User: The target is a DUF5615 domain-containing protein from Chloroflexota.

Target sequence: MKILLDNNVPRLLRNNLPGHQVDVALQFSWHTLSNGELLDRAESEGYQQLITADQRIPYQQNLSRRDIAVLIITGNRRRHVTRALNAINDAVNSVSQAETRILEIDAT

Starting minibinder: SREEAEREIREEIEEALAVARRARRQGEDIRELKKILYFKLDDFRDEFPDNVALYRELLREIEQV

Predicted starting complex, target first:
């Protein structure tokens, strides 16, 4: 899959999602885009999934009309994401086209 | 290893600094980039609280953008 990492997730995911093409939105200077603009740009560039820590997206955007899947992780500390890599990989591989899913990251 | 993890987050911050420095040279508003940089620096401190010297160096670099 072609996957985009939002600016608020650790870059370590880029090299820890085997079998996918993973890009970081910060590399493209998309940091000034609203969530709606980010989703528009990601779809136009052929991204199939966005991984983000912004839990507001489902309340701000009508995701049911979009082709891109959105995986929302509830934590973005490197320490917590590193412990959750297996769960994150499982979610990445199981999320359907256009699905929005929230994955709770253990922050204890 | 712990050394590898420290190098990785240092490199992540340095890459974000390069993006911020380029944006500043191009006359862009960099306030969101600085917020991203400060979050990443805080994440470094959370994981490597003993490396005060690198923290201070990176903080100085972020402030200078």
């Amino acid at each position: 899959m072609k996957i985009l990492l939002d600016n608020n997730v650790p870059r370590l995911l880029r090299n820890n999602l085997p079998g996918h093409q993973v890009d970081v939105a910060l590399q493209f200077s998309w940091h000034t885009l609203s969530n709606g603009e980010l989703l528009d740009r990601a779809e136009s560039e052929g991204y199939q999934q966005l991984i983000t820590a912004d839990q507001r997206i489902p309340y701000q955007q009508n995701l049911s009309r979009r082709d891109i899947a959105v995986l929302i992780i509830t934590g973005n500390r490197r320490r917590h994401v590193t412990r959750a890599l297996n769960a994150i990989n499982d979610a990445v591989n199981s999320v359907s086209q256009a699905e929005t899913r929230i994955l709770e990251i253990d922050a204890t | 290893s712990r050394e590898e993890a420290e190098r990785e987050i240092r490199e992540e911050i340095e890459e974000a600094l390069a993006v911020a420095r380029r944006a500043r040279r191009q006359g862009e508003d960099i306030r969101e980039l600085k917020k991203i940089l400060y979050f990443k620096l805080d994440d470094f401190r959370d994981e490597f609280p003993d490396n005060v010297a690198l923290y201070r160096e990176l903080l100085r670099e972020i402030e200078q953008v």

All structures and binding effects here are computed predictions, not measurements.

What does A5→T + E8→D + D46→L do to the binder?

Advisor: It is expected to help, and this variant becomes the template. On the binder's first helix, position 8 trades a salt bridge with target R78 for a backbone hydrogen bond to target R11, while T5 only grazes R78, as alanine did. On the second helix, position 46 gives up a salt bridge with target R79 and lies against target R77, whose long aliphatic stem can suit a leucine. Binder F39 gains a backbone hydrogen bond to R77, and binder E47 loses its salt bridge with R78. No one mutation can take the credit, but counting charge pairs would evidently mislead here.

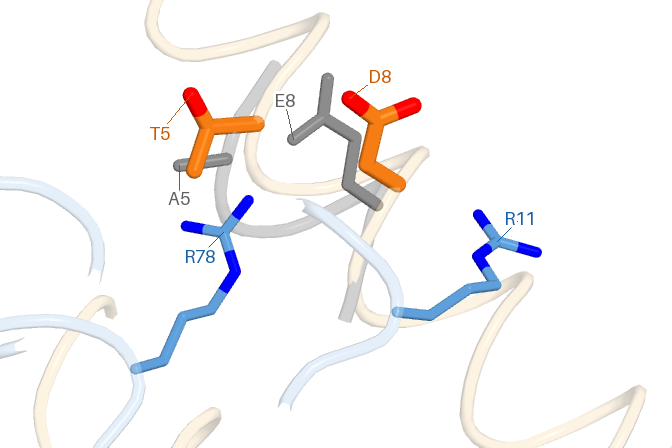
E8→D and A5→T with target R11 and R78, showing old side chains in gray, new ones in orange and target residues in blue. The close-ups each come from a single predicted structure, whose polar contacts are dashed; a bond that most other predictions lack is treated as absent in the text.

User: What about E28→Y + D43→E?

Advisor: Predicted affinity decreases sharply, so the template stays. In the binder's loop, E28 brushes target H31 and T32, whereas tyrosine finds no lasting contact. On the second helix, E43 keeps the aspartate's salt bridge with target R77 and hydrogen bond to the target R78 backbone, but stops packing against R78. Binder F39 also loses its backbone bond to R77. The longer acid may fit less well, though the tyrosine could share the blame.

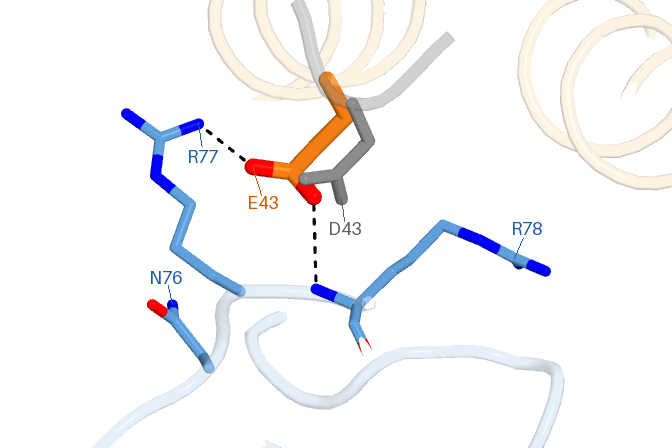
D43→E with target N76, R77 and R78.

User: How does A16→T + I36→V fare?

Advisor: It is far inferior by the score. T16, on the first helix, sits more firmly against target L26 than alanine does. On the second helix, the smaller V36 loses isoleucine's faint contact with L26 and still just reaches target N7. Binder R22 loses a hydrogen bond to target S29. These modest shifts don't explain so large a drop.

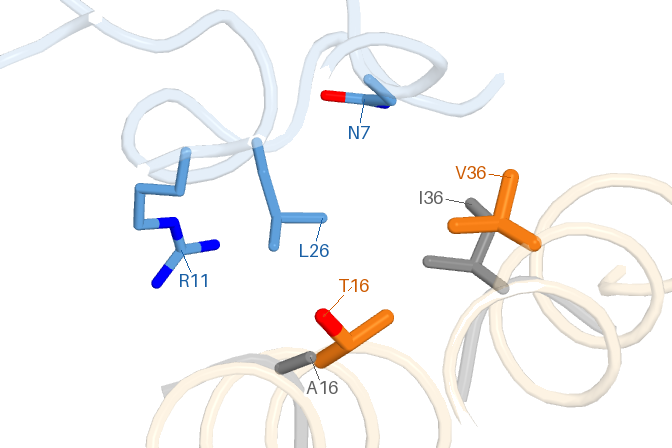
A16→T and I36→V with target N7, R11 and L26.

User: And E12→A + E15→V + R22→V, all on the first helix?

Advisor: That is expected to hurt badly, and no reliable bound structure emerges. In the template, binder E12 rests on target R11 and hydrogen-bonds to its backbone, E15 forms salt bridges with target R11 and R14, and R22 bonds to target S29. Small nonpolar side chains cannot supply those polar links, and removing two acids beside the target's arginines is a plausible cause.

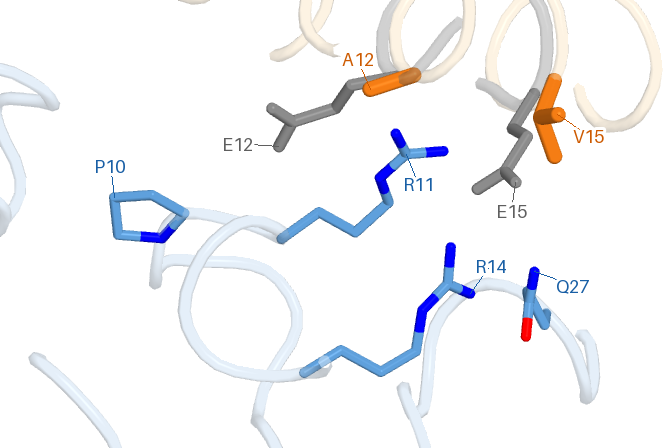
E15→V and E12→A laid onto the template's pose, with target P10, R11, R14 and Q27.

User: What happens with E12→Y + R22→K + F39→I?

Advisor: Predicted affinity decreases steeply, and the binder's placement is uncertain. Tyrosine puts a bulky neutral ring where E12 meets target R11. Lysine keeps the charge at 22 but may not reproduce the bond to target S29. Isoleucine replaces the flat ring that lies against target N76 and R77. Any of these could be responsible.

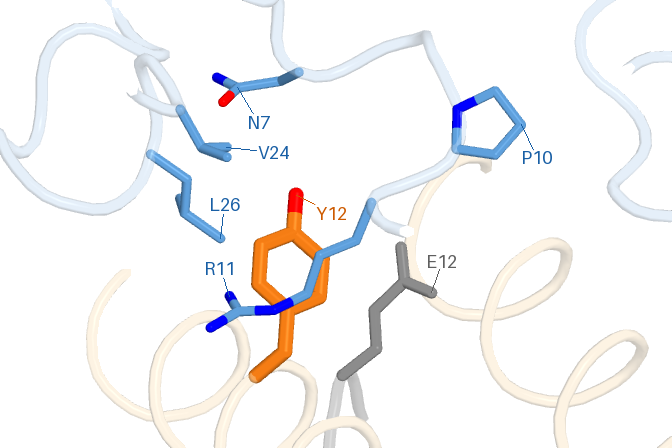
E12→Y with target N7, P10, R11, V24 and L26.

User: Where does D8→H + E15→D + V19→M land?

Advisor: By the score it is much inferior, with no trustworthy pose to inspect. Along the first helix, the template's D8 makes a backbone hydrogen bond to target R11, E15 pairs with target R11 and R14, and V19 sits against target L26. Removing one acid, shortening another and lengthening the hydrophobic side chain may together spoil this helix's fit.

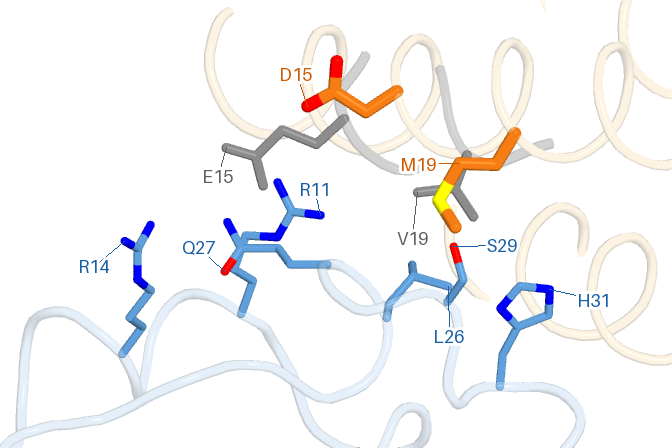
E15→D and V19→M with target R11, R14, L26, Q27, S29 and H31.

User: What about A16→T + R45→K?

Advisor: The pair is expected to hurt, so the template is unchanged. Position 45, on the second helix, has no persistent target contact with either side chain. T16 again presses against target L26, and binder R22 again loses its bond to target S29. Since both A16→T variants show that trade, the threonine probably causes it, though its share of the predicted loss isn't isolated.

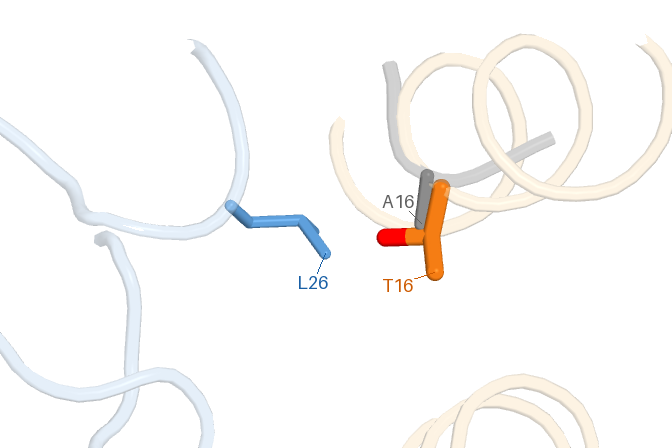
A16→T with target L26.

User: What does E11→G + K40→R do?

Advisor: Predicted affinity increases, and both mutations enter the template. Binder position 11, on the first helix, exchanges a salt bridge with target R11 for a backbone hydrogen bond to it. On the second helix, K40 has no stable partner, but R40 hydrogen-bonds to the backbones of target N8 and N76 and lies against target P10. Arginine's guanidinium group can donate hydrogen bonds in several directions, which suits a site between two loops. That is an attractive explanation, although the glycine may contribute.

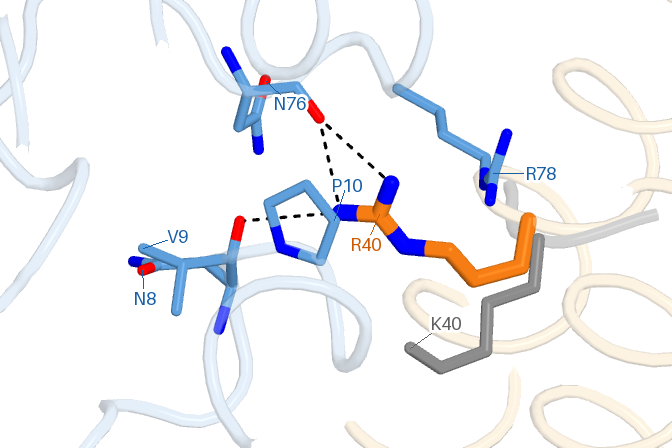
K40→R with target N8, V9, P10, N76 and R78.

User: How about I36→V + F39→D on the second helix?

Advisor: This variant is inferior by the score. V36 contacts target N7 as isoleucine does. D39 still lies against target R77 and adds a salt bridge with it and a hydrogen bond to target N76, but lacks F39's packing on N76 and backbone bond to R77. Elsewhere, despite some added packing, binder G11, E15 and R40 lose hydrogen bonds to target R11, Q27 and N8, respectively. The new charge pair may be a poor substitute for the ring's broad surface.

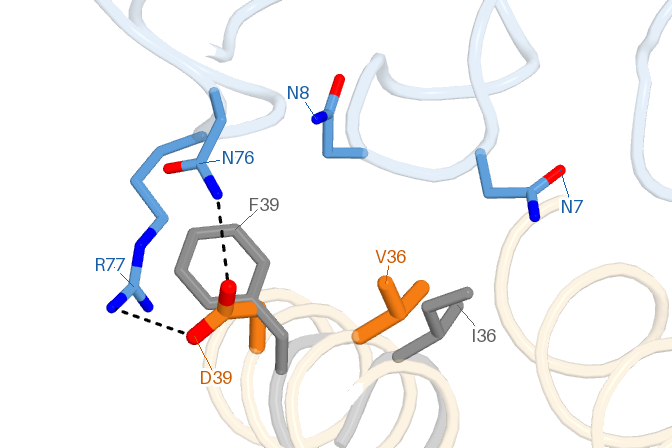
F39→D and I36→V with target N7, N8, N76 and R77.

User: And E15→D + V19→A + L46→I?

Advisor: Predicted affinity decreases. Binder E15 reaches target R11, R14 and Q27, while the shorter aspartate keeps only the salt bridge with R11. A19 still touches target L26, and I46 contacts target R79 as well as R77. Binder E28 loses a hydrogen bond to target H31. The reduced reach at 15 is the clearest suspect, suggesting that length matters along with charge.

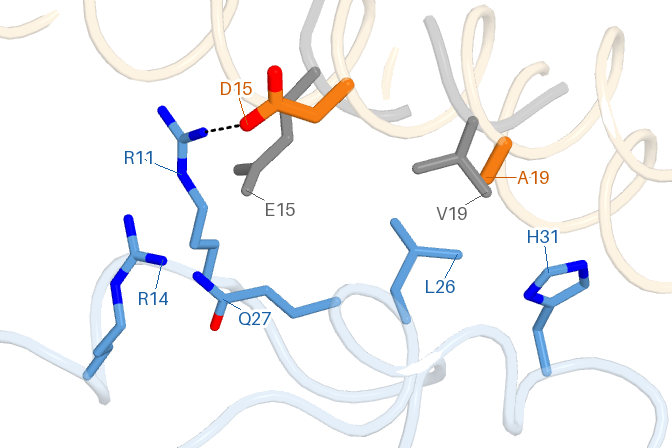
E15→D and V19→A with target R11, R14, L26, Q27 and H31.

User: What is the effect of E15→Q + R40→H + E47→A?

Advisor: It is expected to hurt a great deal, and the complex cannot be modelled with confidence. Glutamine lacks the charge for E15's salt bridges with target R11 and R14. Histidine is probably too short to link the target N8 and N76 backbones as R40 does. Binder E47 only skims target R79, making its removal the least likely cause.

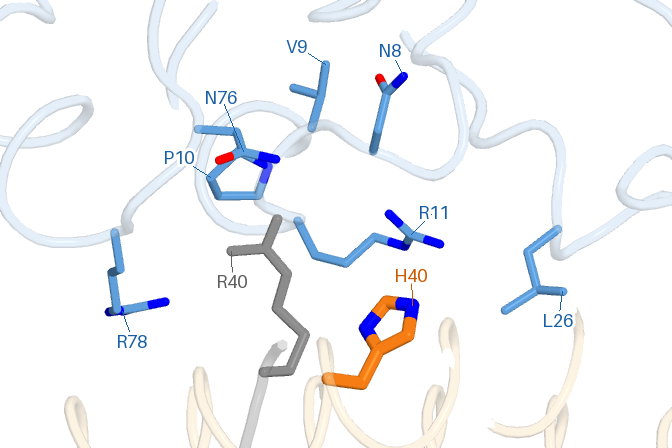
R40→H with target N8, V9, P10, R11, L26, N76 and R78.

User: What about G11→R + A23→G?

Advisor: The score rates it inferior to the template. The binder's new arginine finds no steady partner, and the backbone bonds from binder positions 8 and 11 to target R11 disappear, as does binder E15's bond to target Q27. Repulsion from the target's arginines may be involved. G23 loses alanine's light touch on target H31 and could loosen the first helix. New contacts from binder L33 to target L26 and binder E47 to target R78 apparently don't compensate.

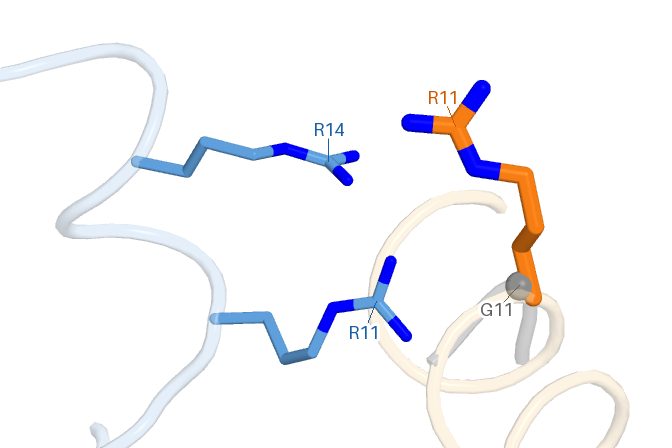
Binder G11→R with target R11 and R14.

User: How does I36→K + F39→H do?

Advisor: A large decrease in predicted affinity results, with no dependable pose. In the template, binder I36 rests against target N7, and F39 against target N76 and R77. Both replacements are more polar, and lysine adds positive charge facing an arginine-rich site. This stretch of the second helix probably needs hydrophobic surface.

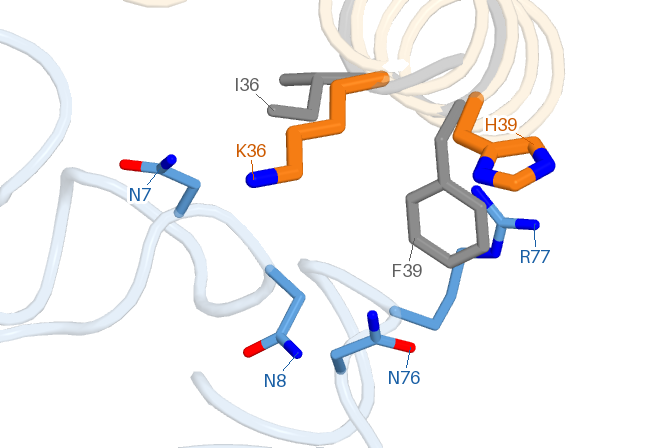
F39→H and I36→K laid onto the template's pose, with target N7, N8, N76 and R77.

User: And A16→T + E32→K?

Advisor: This combination is expected to help and becomes the template. On the second helix, E32 has no regular target contact, whereas K32 lies along target W30 and H31 and hydrogen-bonds to the backbones of target W30 and L33. Lysine suits such a site, with a nonpolar stem for the rings and an amino group for the carbonyls.

T16 now hydrogen-bonds to target R11. Binder E12 gains a salt bridge and a backbone bond to that arginine, while binder D8 and G11 lose their bonds to it, and E15 shifts from target Q27 to L26. Because both earlier A16→T variants score worse, K32 is the likelier driver, but the threonine may act differently in this background.

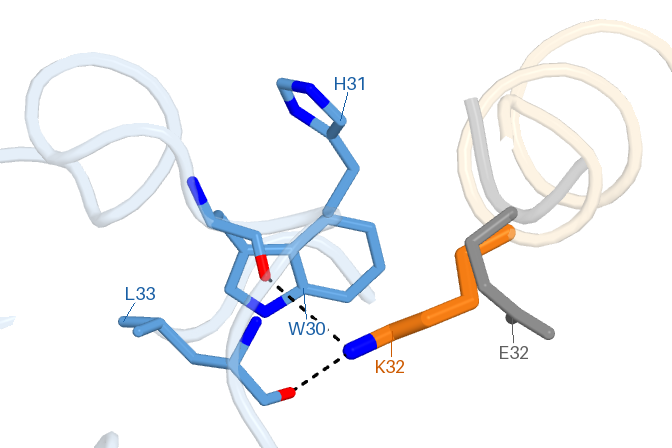
E32→K with target W30, H31 and L33.

User: What does L33→A + I36→V do?

Advisor: Predicted affinity decreases. Binder L33 packs against target W30 and H31, and alanine holds on to neither. Binder I36 contacts target N8 and W30, while valine touches N7 instead. Binder E12's backbone bond to target R11 and E28's bond to target H31 also go. Both mutations withdraw hydrophobic bulk from the tryptophan, which likely explains the loss.

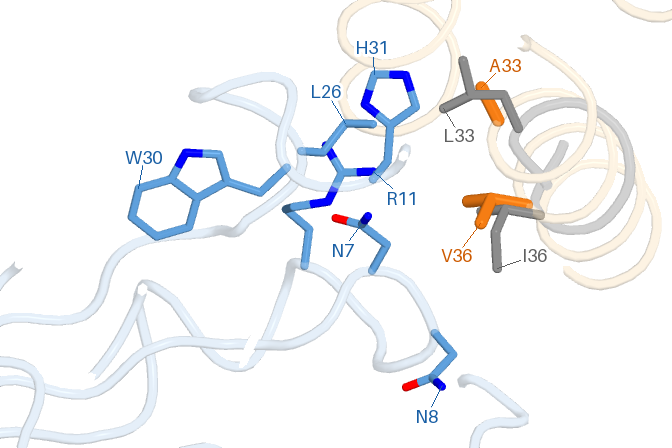
I36→V and L33→A with target N7, N8, R11, L26, W30 and H31.

User: What about E15→Y + T16→F + L46→D?

Advisor: It is markedly inferior by the score. Y15 lies against target R11 and L26 but cannot make glutamate's salt bridges with R11 and R14. F16 contacts target N7 and L26 in place of threonine's hydrogen bond to R11. D46 regains its salt bridge with target R79 but loses leucine's packing on R77 and backbone bond to R79. Binder E12 also loses its salt bridge with R11, and binder R40 its bond to target N8. Aromatic packing seems unable to replace the polar network around target R11.

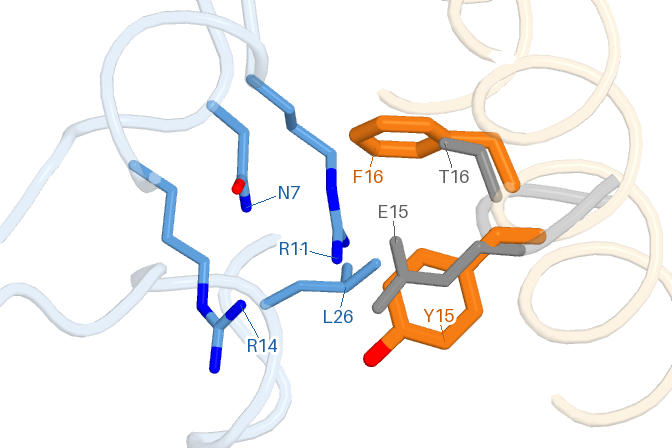
E15→Y and T16→F with target N7, R11, R14 and L26.

User: How does E15→N + D43→A compare?

Advisor: It is expected to hurt severely, leaving no credible bound arrangement. Each helix loses an acid: E15 pairs with target R11 and R14, and D43 pairs with target R77 while bonding to the target R78 backbone. Neutral replacements cannot form salt bridges, so both of the target's arginine clusters probably lose an anchor.

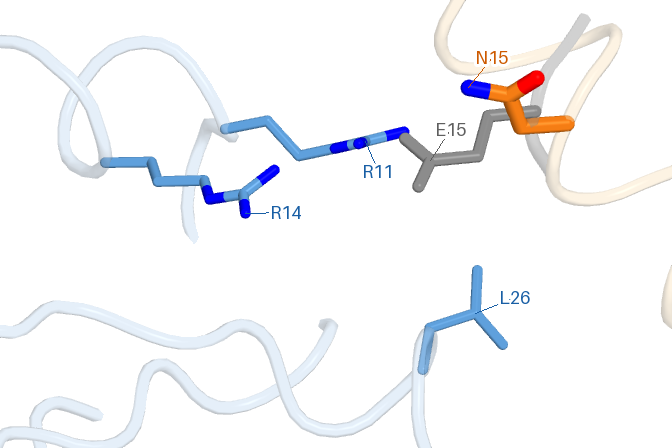
E15→N with target R11, R14 and L26.

User: And I9→E + E47→Q?

Advisor: Predicted affinity decreases substantially. On the first helix, E9 keeps isoleucine's contact with target R78 and adds a salt bridge. On the second, Q47 gives up the salt bridge with target R79 and leans on R78. Binder E12 loses its backbone bond to target R11, and binder E15 and K32 come away from target L26 and H31, respectively. A charge at 9 might disturb packing between the binder's helices, but the contacts don't settle the cause.

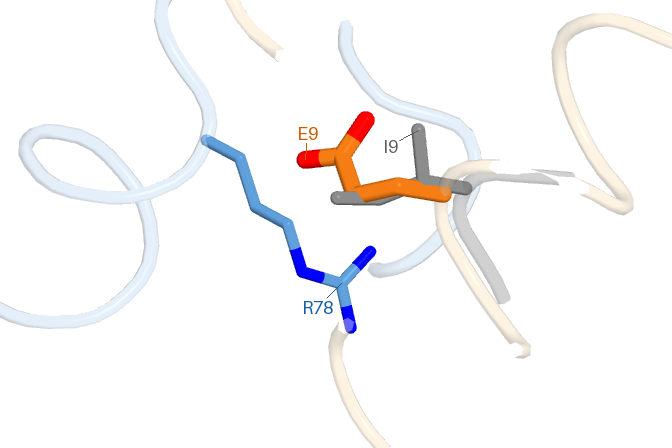
I9→E with target R78.

User: Which design comes out best overall?

Advisor: The template carrying A5→T + E8→D + E11→G + A16→T + E32→K + K40→R + D46→L. It is far superior to the start by the score, and its interface is predicted with confidence.

Final sequence: SREETERDIRGEIEETLAVARRARRQGEDIRKLKKILYFRLDDFRLEFPDNVALYRELLREIEQV

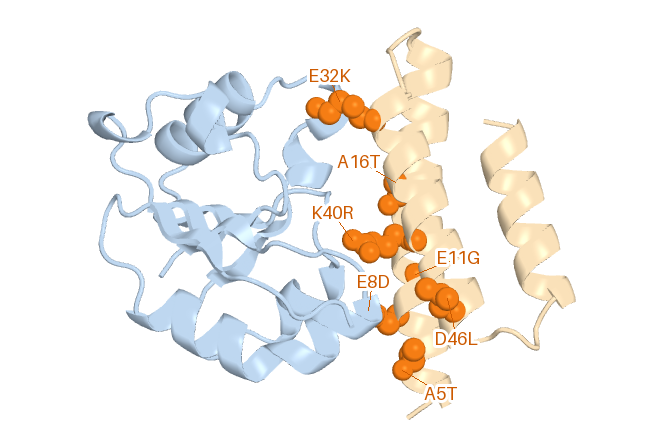
The final complex, with the target in pale blue, the binder in pale orange and side chains that differ from the start as orange spheres.

User: What does this target want from a binder?

Advisor: The predictions favor well-placed acids at two arginine clusters, supported by hydrophobic packing. Since mutations come in groups, the role of each position is an inference.

At target R11 and R14, they favor glutamates at binder 12 and 15, with T16 adding a hydrogen bond and V19 covering target L26. Every variant replacing E15 scores worse, even with aspartate. At target R77 to R79, they favor aspartate at binder 43, flanked by D8, D42 and E47, with binder I9, F39 and L46 lying against the arginines.

Around target W30 and H31, they favor full-sized hydrophobic side chains at binder 33 and 36. Positive charge is favored where it can reach target backbone, as binder K32 does at W30 and L33, and binder R40 at N8 and N76.

The predictions argue against neutralizing or resizing the main acids, shrinking binder 33 and 36, placing arginine at binder 11, or trading the hydrophobic side chains at 9, 39 and 46 for acids merely to gain a salt bridge.